The target is a DUF4136 domain-containing protein from Gilvimarinus.

Target sequence: MGIIDKAGRAVGFVSALMLAACTTQTQPPYETHYTSSFISVAEPGFQLRQGDSFAWLGQPEIITDDSHNIAPETLTHLRSRFEQNMRSQGFDMAASANGADYLLSAAIILGTPISEQELVEKFDIAPSLTSGAEYDAGTLVMRVISPGGMRTQWRGAIEIFTDPQQTSSERQRRVDSAVDTFARHLQPK

Starting binder sequence: QSFSSSSFSFFLFIKRFLSRLFGFPSKGVRLDIEGENREDFEENLDDLLEEFGLDPDNVEISV

The predicted pose of the binder on its target:
């Protein structure tokens, strides 16, 4: 009988949204590794079928504390690309929430680059231990909602903006990759 | 692989994501995970599930 390893401590680190909000540092040239971290949580038995219809529950939004700007076109592009993926997978993207089988919501959640002292004082967040590179943390979150009772059936999250040295083009490619990842996990059966 | 800077960030990312969820029904959930940090996630999985009140017997994990 195997021993279950419980080495991790179950500490709710709610301020972890600031996890990748590291201080800006000048670093020697070094290879930046882009890791894509995705997680989704679904109700048991949640299963999509070809022809199911989705409608947006409002526009995709940005949730931040005011110190970050994302190009306005990012949210429009995110929506358009996600819809394109969903249609290619056999779903219908309805114009109205009335009568849709599911509702969608999406948000980009940004940690603000604030002083390291302020991060520690206000959020009790340790600096990132990764490679010493600065991080501009961003998380794309999406939900699939059943209109009856407004029950969330599926939630997904993926890191996007893991390197503050990213250009706008690199950020856009990361958003595209994140959107594609979400759609891939929402395939019909 | 089992221990890297990215693995630490991934685990905290998952904790942040789960803390933003409204409560799921207590009966169970399906978790889908992609990334290079699967081993570190699995090492801490039981504590994570306990923190958010999820029964390990009712959790399906896909990697």

All structures and changes in binding described here come from computation, not experiment.

The first candidate, Leu12Phe + Ser19Ala + Leu21Ala + Phe24Leu, scores about level with the starting binder. These substitutions lie in the binder's first helix and the following loop. Neither sequence can be placed reliably on the target, so there are no contacts to compare. The starting binder remains the template, the best design so far, from which each new candidate is made.

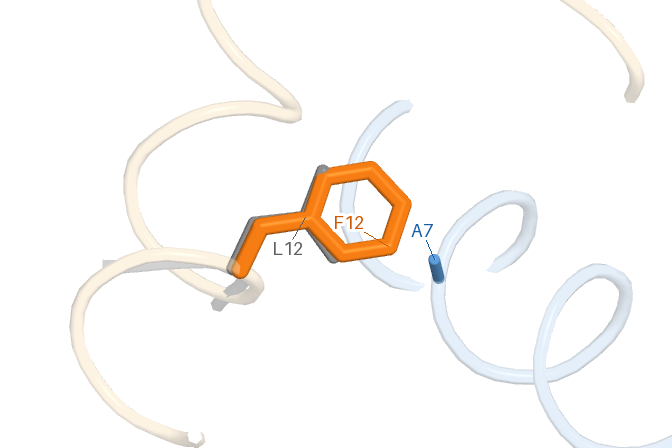
Leu12Phe is shown with target Ala7 after superposing the binders, with the old side chain gray, the new one orange and the target blue. The close-ups each come from a single predicted structure, whose polar contacts are dashed; some don't hold up in repeat predictions, and the text doesn't count them.

With Ser9Trp + Ile33Lys, predicted binding is essentially unchanged. A large aromatic group in the first helix and a positive charge in the first strand still leave the binding mode undefined, and neither is kept.

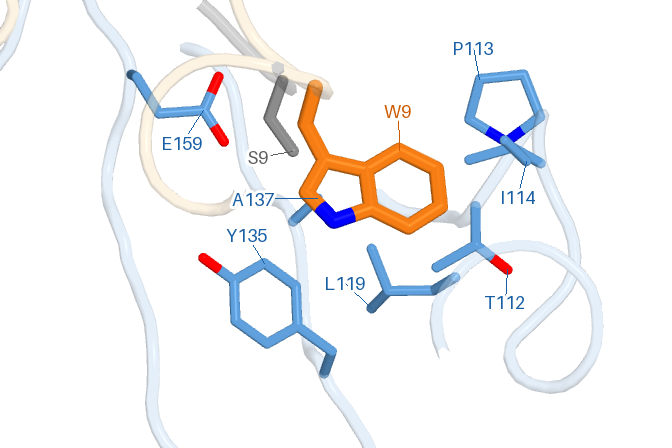
Ser9Trp is overlaid near target Ile114, Leu119, Tyr135 and Glu159.

Ser19Arg + Gly28Asp is predicted to strengthen binding and becomes the template. The binder now adopts a defined position, with its loop residue Asp28 resting against target Pro44, while Arg19 in the helix finds no consistent partner. Replacing a flexible glycine may help to order the loop, but the effects of the two substitutions cannot be separated.

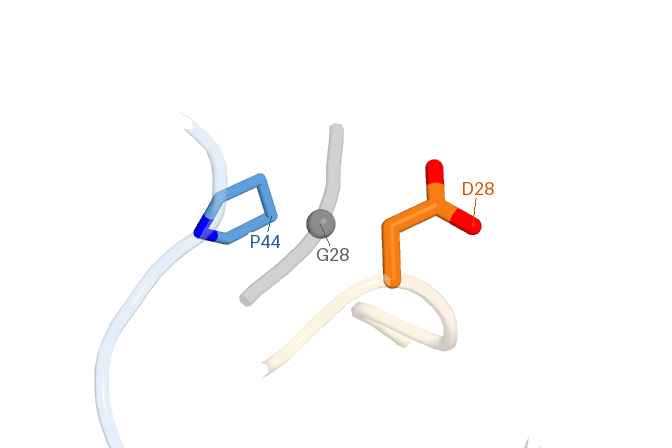
Gly28Asp is shown beside target Pro44.

Phe13Tyr + Leu18Gln + Leu21Lys + Asp28Tyr scores far below the template and is discarded. In the template, binder Phe13 contacts target Ala157, Leu18 meets target Ile39, Leu21 lies against target Val41 and Arg155, and Asp28 sits on target Pro44. The candidate no longer has a dependable placement. Making the hydrophobic face of the helix more polar is a plausible cause, although the loop substitution may contribute.

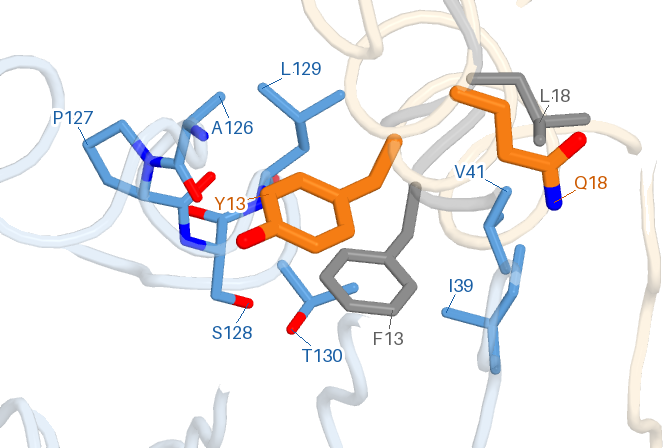
Phe13Tyr and Leu18Gln are superposed on the earlier pose, with target Ile39, Val41 and Ala126 to Thr130.

The single substitution Glu36Val is superior by the score and is carried forward. Binder Glu36, in the loop after the first strand, lies against target Thr35, whereas valine has no persistent partner. Nearby, binder Glu34 gains contact with target His185, although binder Arg30 loses a hydrogen bond to the backbone of target Phe46 and binder Leu31 leaves target Ile39. The benefit may come from removing the glutamate, since the valine adds no evident interaction.

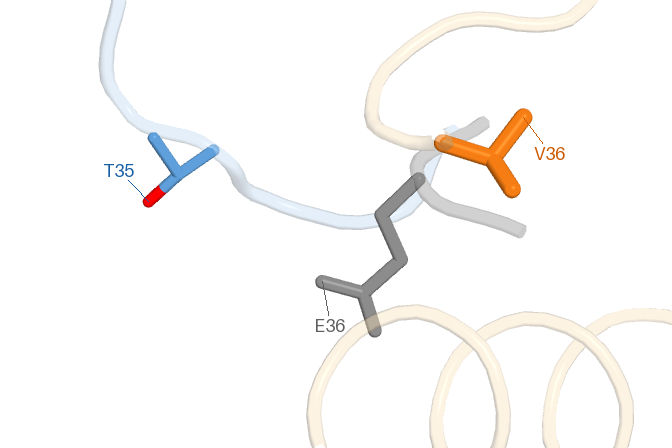
Glu36Val is shown with target Thr35.

Predicted binding is improved by Phe10Glu + Leu31Val, and both enter the template. In the helix, Phe10 rests on target Ser37, which the glutamate only grazes. In the strand, position 31 exchanges target Val41 for Ile39 as the binder shifts. Binder Phe17, Arg30 and Glu34 lose their packing against target Val41, Ala42 and His185, respectively, so the contacts alone do not explain the gain. The preference of valine for β-strands may play a part.

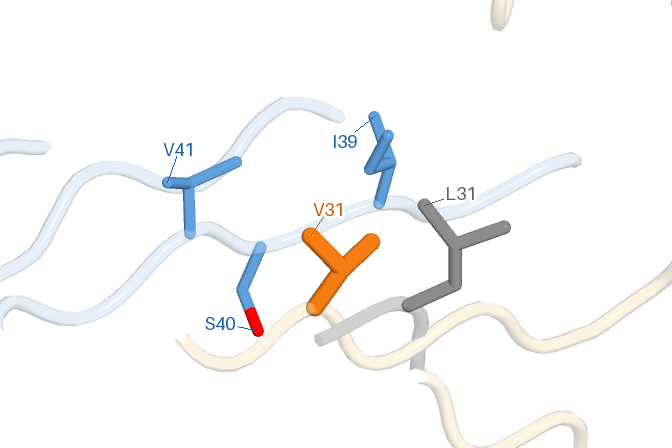
Leu31Val is shown alongside target Ile39, Ser40 and Val41.

Phe8Leu + Phe11Tyr + Lys15Arg + Asp32Thr scores above the template and replaces it. Helix positions 8, 11 and 15 have no stable contact with the target before or after. Strand position 32 keeps its main-chain hydrogen bond with target Ser40, and threonine, being β-branched, may support this strand pairing better than aspartate. The binder also moves, and its Arg20 gains a main-chain hydrogen bond with target Ala126. No single substitution can be credited.

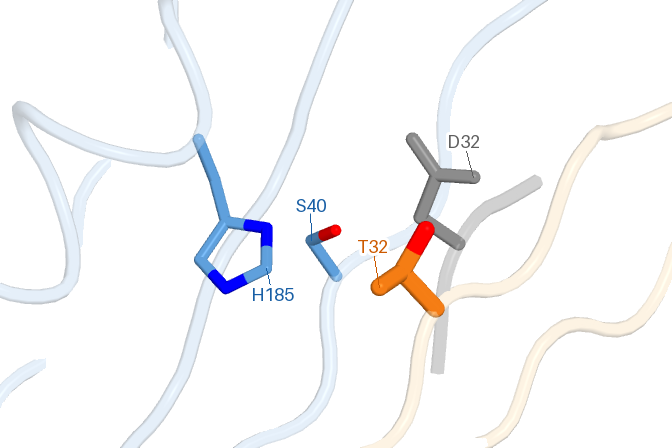
Asp32Thr is shown with target Ser40 and His185.

Phe13Tyr + Arg19Lys is predicted to weaken binding and is not retained. Binder Phe13 nestles among target Ser37, Thr139, Ala157, Ile158 and Glu159. Tyrosine forms a hydrogen bond to the backbone of Glu159 but keeps only that residue and Ser37 as packing partners, and binder Gly35 loses its backbone hydrogen bond to target Ser37. Either residue at binder position 19 merely brushes target Ala126. The likelier cause is therefore the added hydroxyl, which may keep the ring from seating fully.

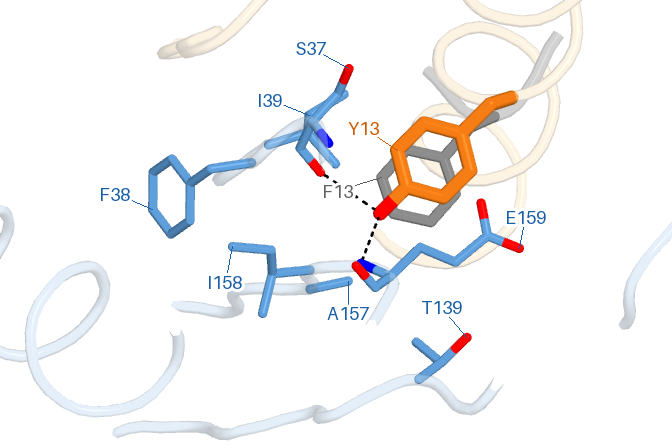
Phe13Tyr is shown among target Ser37, Thr139, Ala157, Ile158 and Glu159.

The reversion Val36Glu is markedly inferior by the score, so valine stays. Where valine only skims target Ser37, glutamate lies against target Thr35; the binder shifts, and the hydrogen bond from the backbone of its Gly35 to target Ser37 disappears. The side-chain contact appears to come at the expense of a more useful backbone interaction.

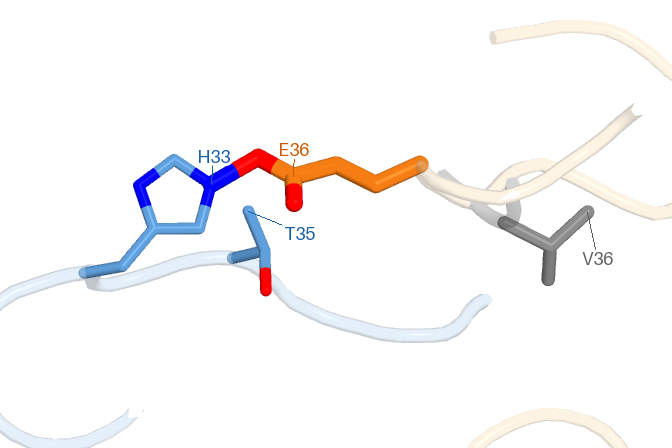
Val36Glu is overlaid near target His33 and Thr35.

Pro25Leu + Ser62Arg improves predicted binding and gives the new template. In the loop after the first helix, Pro25 has no regular partner, while leucine just reaches target Val41. In the second strand, the longer Arg62 lies against target His185, which serine scarcely contacts. Either the added reach or the removal of proline's backbone constraint could account for the gain.

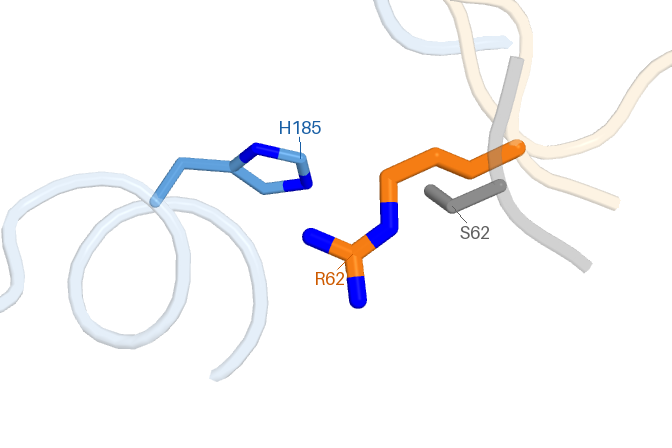
Ser62Arg is shown beside target His185.

For Val36Glu + Leu54Val, predicted binding is greatly reduced, and the template stands. Loop position 54 does not engage the target in either form. Glu36 trades valine's marginal contact with target Ser37 for packing and a hydrogen bond with target Thr35, and binder Glu10, Phe17 and Arg30 also gain contacts. Yet the bond between binder Gly35 and target Ser37 is again lost, which suggests that it reflects the quality of the fit better than the additions do.

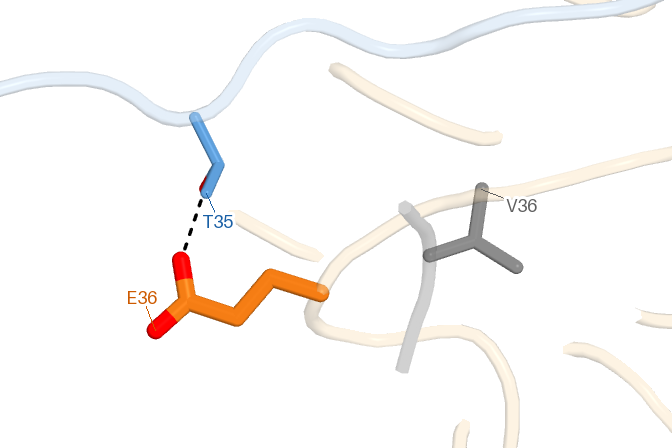
Val36Glu is overlaid next to target Thr35.

Ser9Arg + Leu21His scores about the same as the template and is not adopted. Unlike the unengaged serine, Arg9 forms a salt bridge with target Glu159. His21 keeps leucine's contact with target Arg155 and adds a hydrogen bond to it, but gives up target Val41 and Ile125. Binder Phe17 and Leu25 now meet that valine, while binder Arg20 loses its main-chain bond with target Ala126. The gains and losses may roughly cancel.

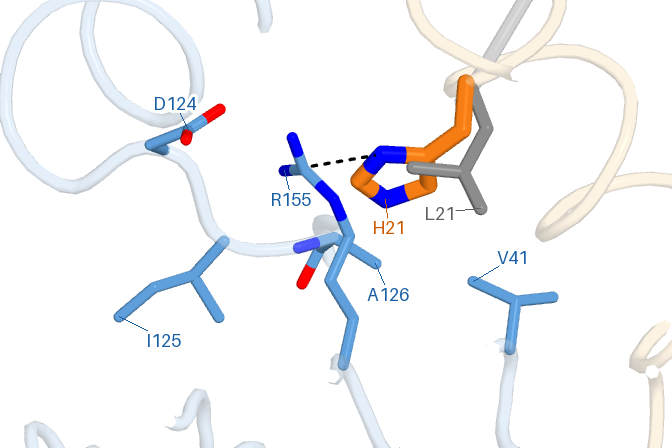
Leu21His is shown with target Val41, Asp124, Ile125, Ala126 and Arg155.

Glu10Thr + Leu12Tyr + Arg20Tyr + Ile33Tyr is predicted to weaken binding substantially and is dropped. Binder Arg20 lies along target Ile125, Ala126 and Ser128, whereas tyrosine meets target Ile125, Val141 and Arg155 and lacks the main-chain bond to Ala126. Binder Ile33 sits against target Ile39, but the bulkier Tyr33 makes only glancing contacts. Positions 10 and 12 have little or no contact in either design. The binder shifts, and its Ile14 and Leu18 also leave target Ile39, so disruption of this hydrophobic cluster may explain part of the loss.

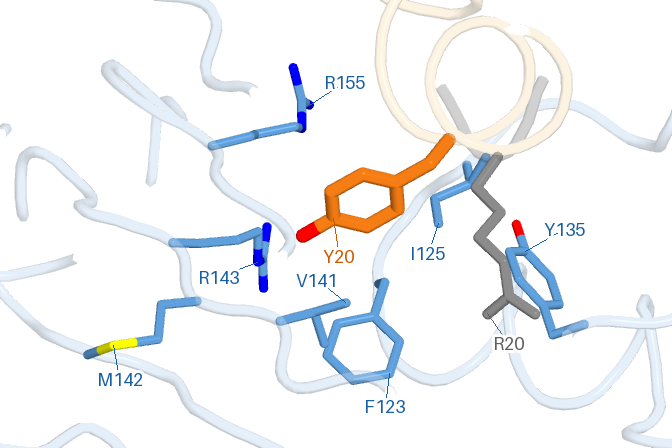
Arg20Tyr is overlaid among target Ile125, Val141 and Arg155.

Leu12Ala + Arg20Leu + Leu21Phe + Val36Lys is far inferior by the score, leaving the template in place. Leu20 loses arginine's packing and main-chain bond, and only brushes target Ala126 and Pro127. Phe21 retains target Ile125 and Arg155 but not Val41, and position 12 stays out of contact. Lys36, like glutamate, settles against target Thr35 while binder Gly35 loses its bond to target Ser37. Long polar side chains of either charge may thus be unsuitable at position 36, although this candidate does not isolate the effect.

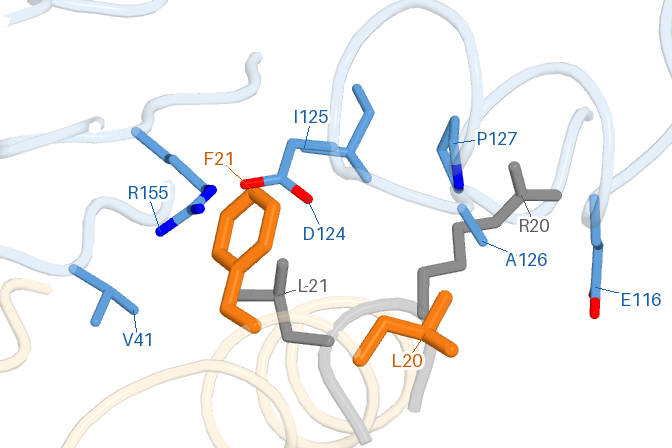
Arg20Leu and Leu21Phe are shown with target Val41, Ile125, Ala126, Pro127 and Arg155.

With Leu12Thr + Phe17Leu, predicted binding is sharply reduced, and neither is kept. Position 12 still has no partner, and Leu17 contacts target Ile39 and Ala157 as phenylalanine does. Binder Phe13 loses target Ala157, while binder Leu25 and Val29 gain contacts. These modest differences do not readily explain so large a drop. Leucine may fill the site less completely than the ring, or threonine may destabilize the helix.

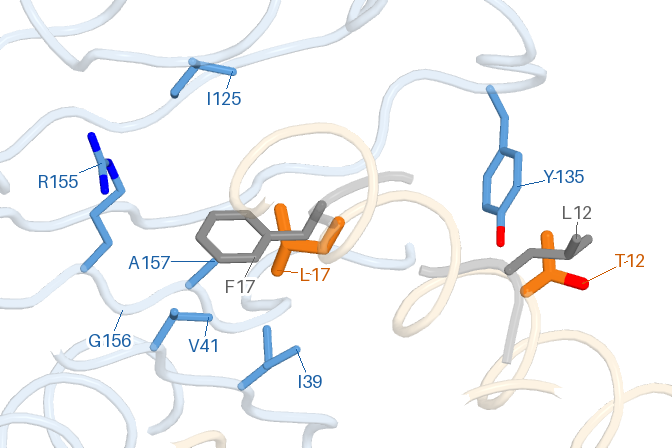
Phe17Leu and Leu12Thr are shown with target Ile39, Val41, Gly156 and Ala157.

Arg19Lys + Phe24Tyr leaves predicted binding about unchanged, and the template is retained. In this template, Arg19 lies against target Leu129 and forms a hydrogen bond to target Thr130; lysine does neither. The ring at binder position 24 stays on target Asp124 and exchanges target Ala126 for Arg155. Unless the substitutions offset each other, the Arg19 contacts seem dispensable, consistent with tyrosine causing the earlier loss in Phe13Tyr + Arg19Lys.

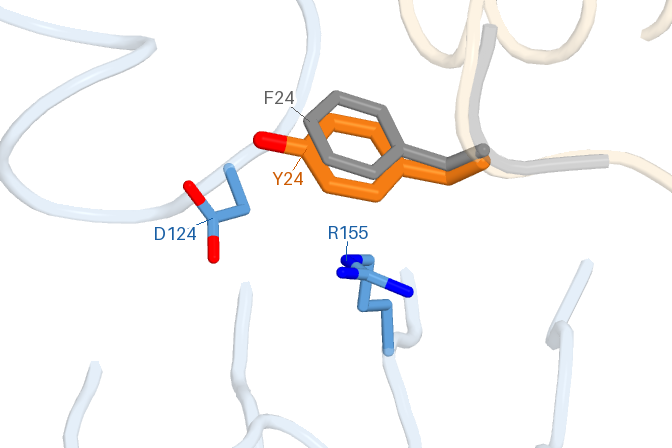
Phe24Tyr is overlaid near target Asp124 and Arg155.

Phe13Glu + Val31Ile scores far below the template and is rejected. Both valine and isoleucine at position 31 contact target Ile39. Glu13 forms a hydrogen bond to target Ser37 but loses the ring's contacts with target Thr139, Ala157 and Ile158, and the binder shifts. Its carboxylate also lies close to that of target Glu159, so charge repulsion probably compounds the loss of nonpolar packing.

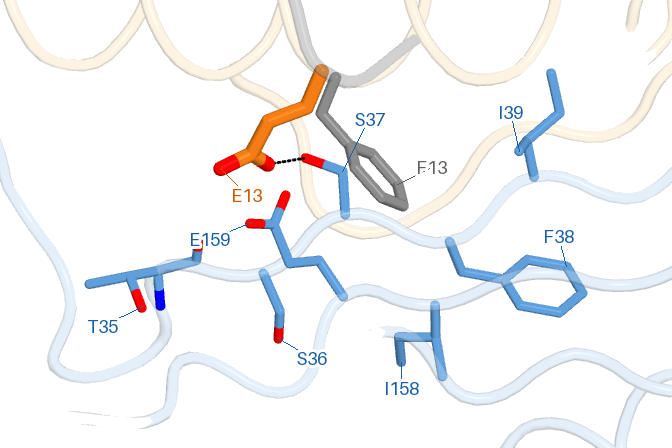
Phe13Glu is shown with target Ser37, Ile39, Ile158 and Glu159.

Val36Glu, made alone on the current template, is predicted to weaken binding and is set aside. The light contact of valine with target Ser37 gives way to an equally light one with target His33. Binder Glu10 gains packing against target Ser37, but binder Gly35 again loses its hydrogen bond to that residue. This loss accompanies every reversion to glutamate, making it a more likely explanation than contact with target Thr35.

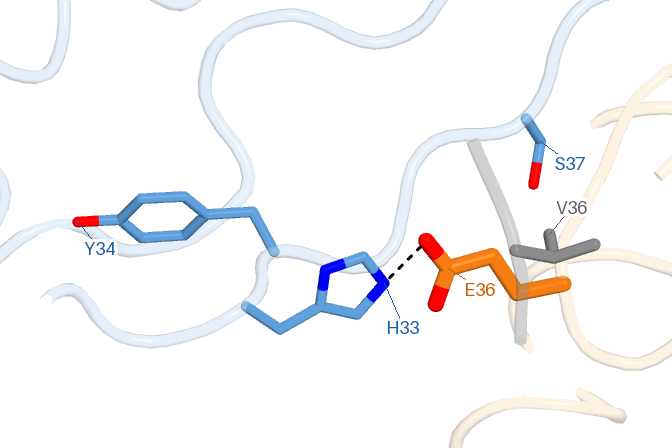
Val36Glu is shown with target His33, Tyr34 and Ser37.

The best design overall is the template established by Pro25Leu + Ser62Arg. It scores far above the starting binder, has a confidently modelled interface, and carries Phe8Leu + Phe10Glu + Phe11Tyr + Lys15Arg + Ser19Arg + Pro25Leu + Gly28Asp + Leu31Val + Asp32Thr + Glu36Val + Ser62Arg.

Final binder sequence: QSFSSSSLSEYLFIRRFLRRLFGFLSKDVRVTIEGVNREDFEENLDDLLEEFGLDPDNVEIRV

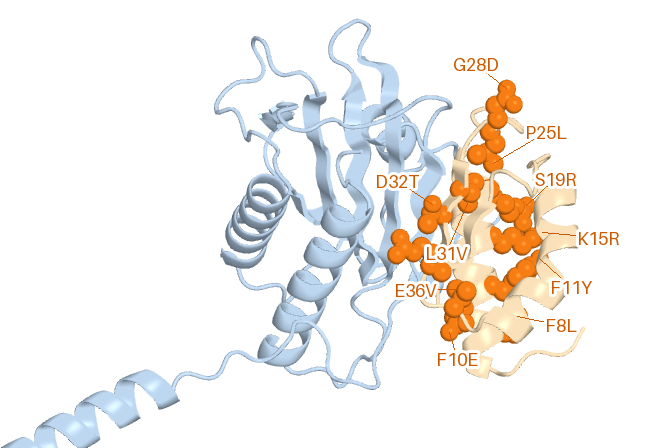
The final complex is shown with the target pale blue, the binder pale orange and side chains that differ from the start as orange spheres.

For this target, the predictions favor a binder that combines a paired strand with a hydrophobic helix face. Binder Arg30, Thr32 and Glu34 make main-chain hydrogen bonds with target Ala42, Ser40 and Phe38, and binder Gly35 extends the series to target Ser37. Nonpolar side chains at binder positions 14, 17, 18, 31 and 33 surround target Ile39, and phenylalanine appears preferred at positions 13 and 17, over target Ala157. Further along the helix, the favored designs keep Arg20 against the target loop around Ala126, and Leu21 against target Val41, Ile125 and Arg155. At the margins, binder Asp28 meets target Pro44, binder Glu34 forms a salt bridge with target Arg184, and both Glu34 and Arg62 contact target His185.

The predictions most clearly disfavor glutamate in place of valine at binder position 36. Evidence from combined substitutions also argues against a hydroxyl or negative charge at position 13, a smaller residue at 17, replacement of Arg20, a bulky ring at 33 and a broadly polar helix face. Added side-chain contacts are not expected to help when they cost the backbone hydrogen bonds or the central nonpolar packing.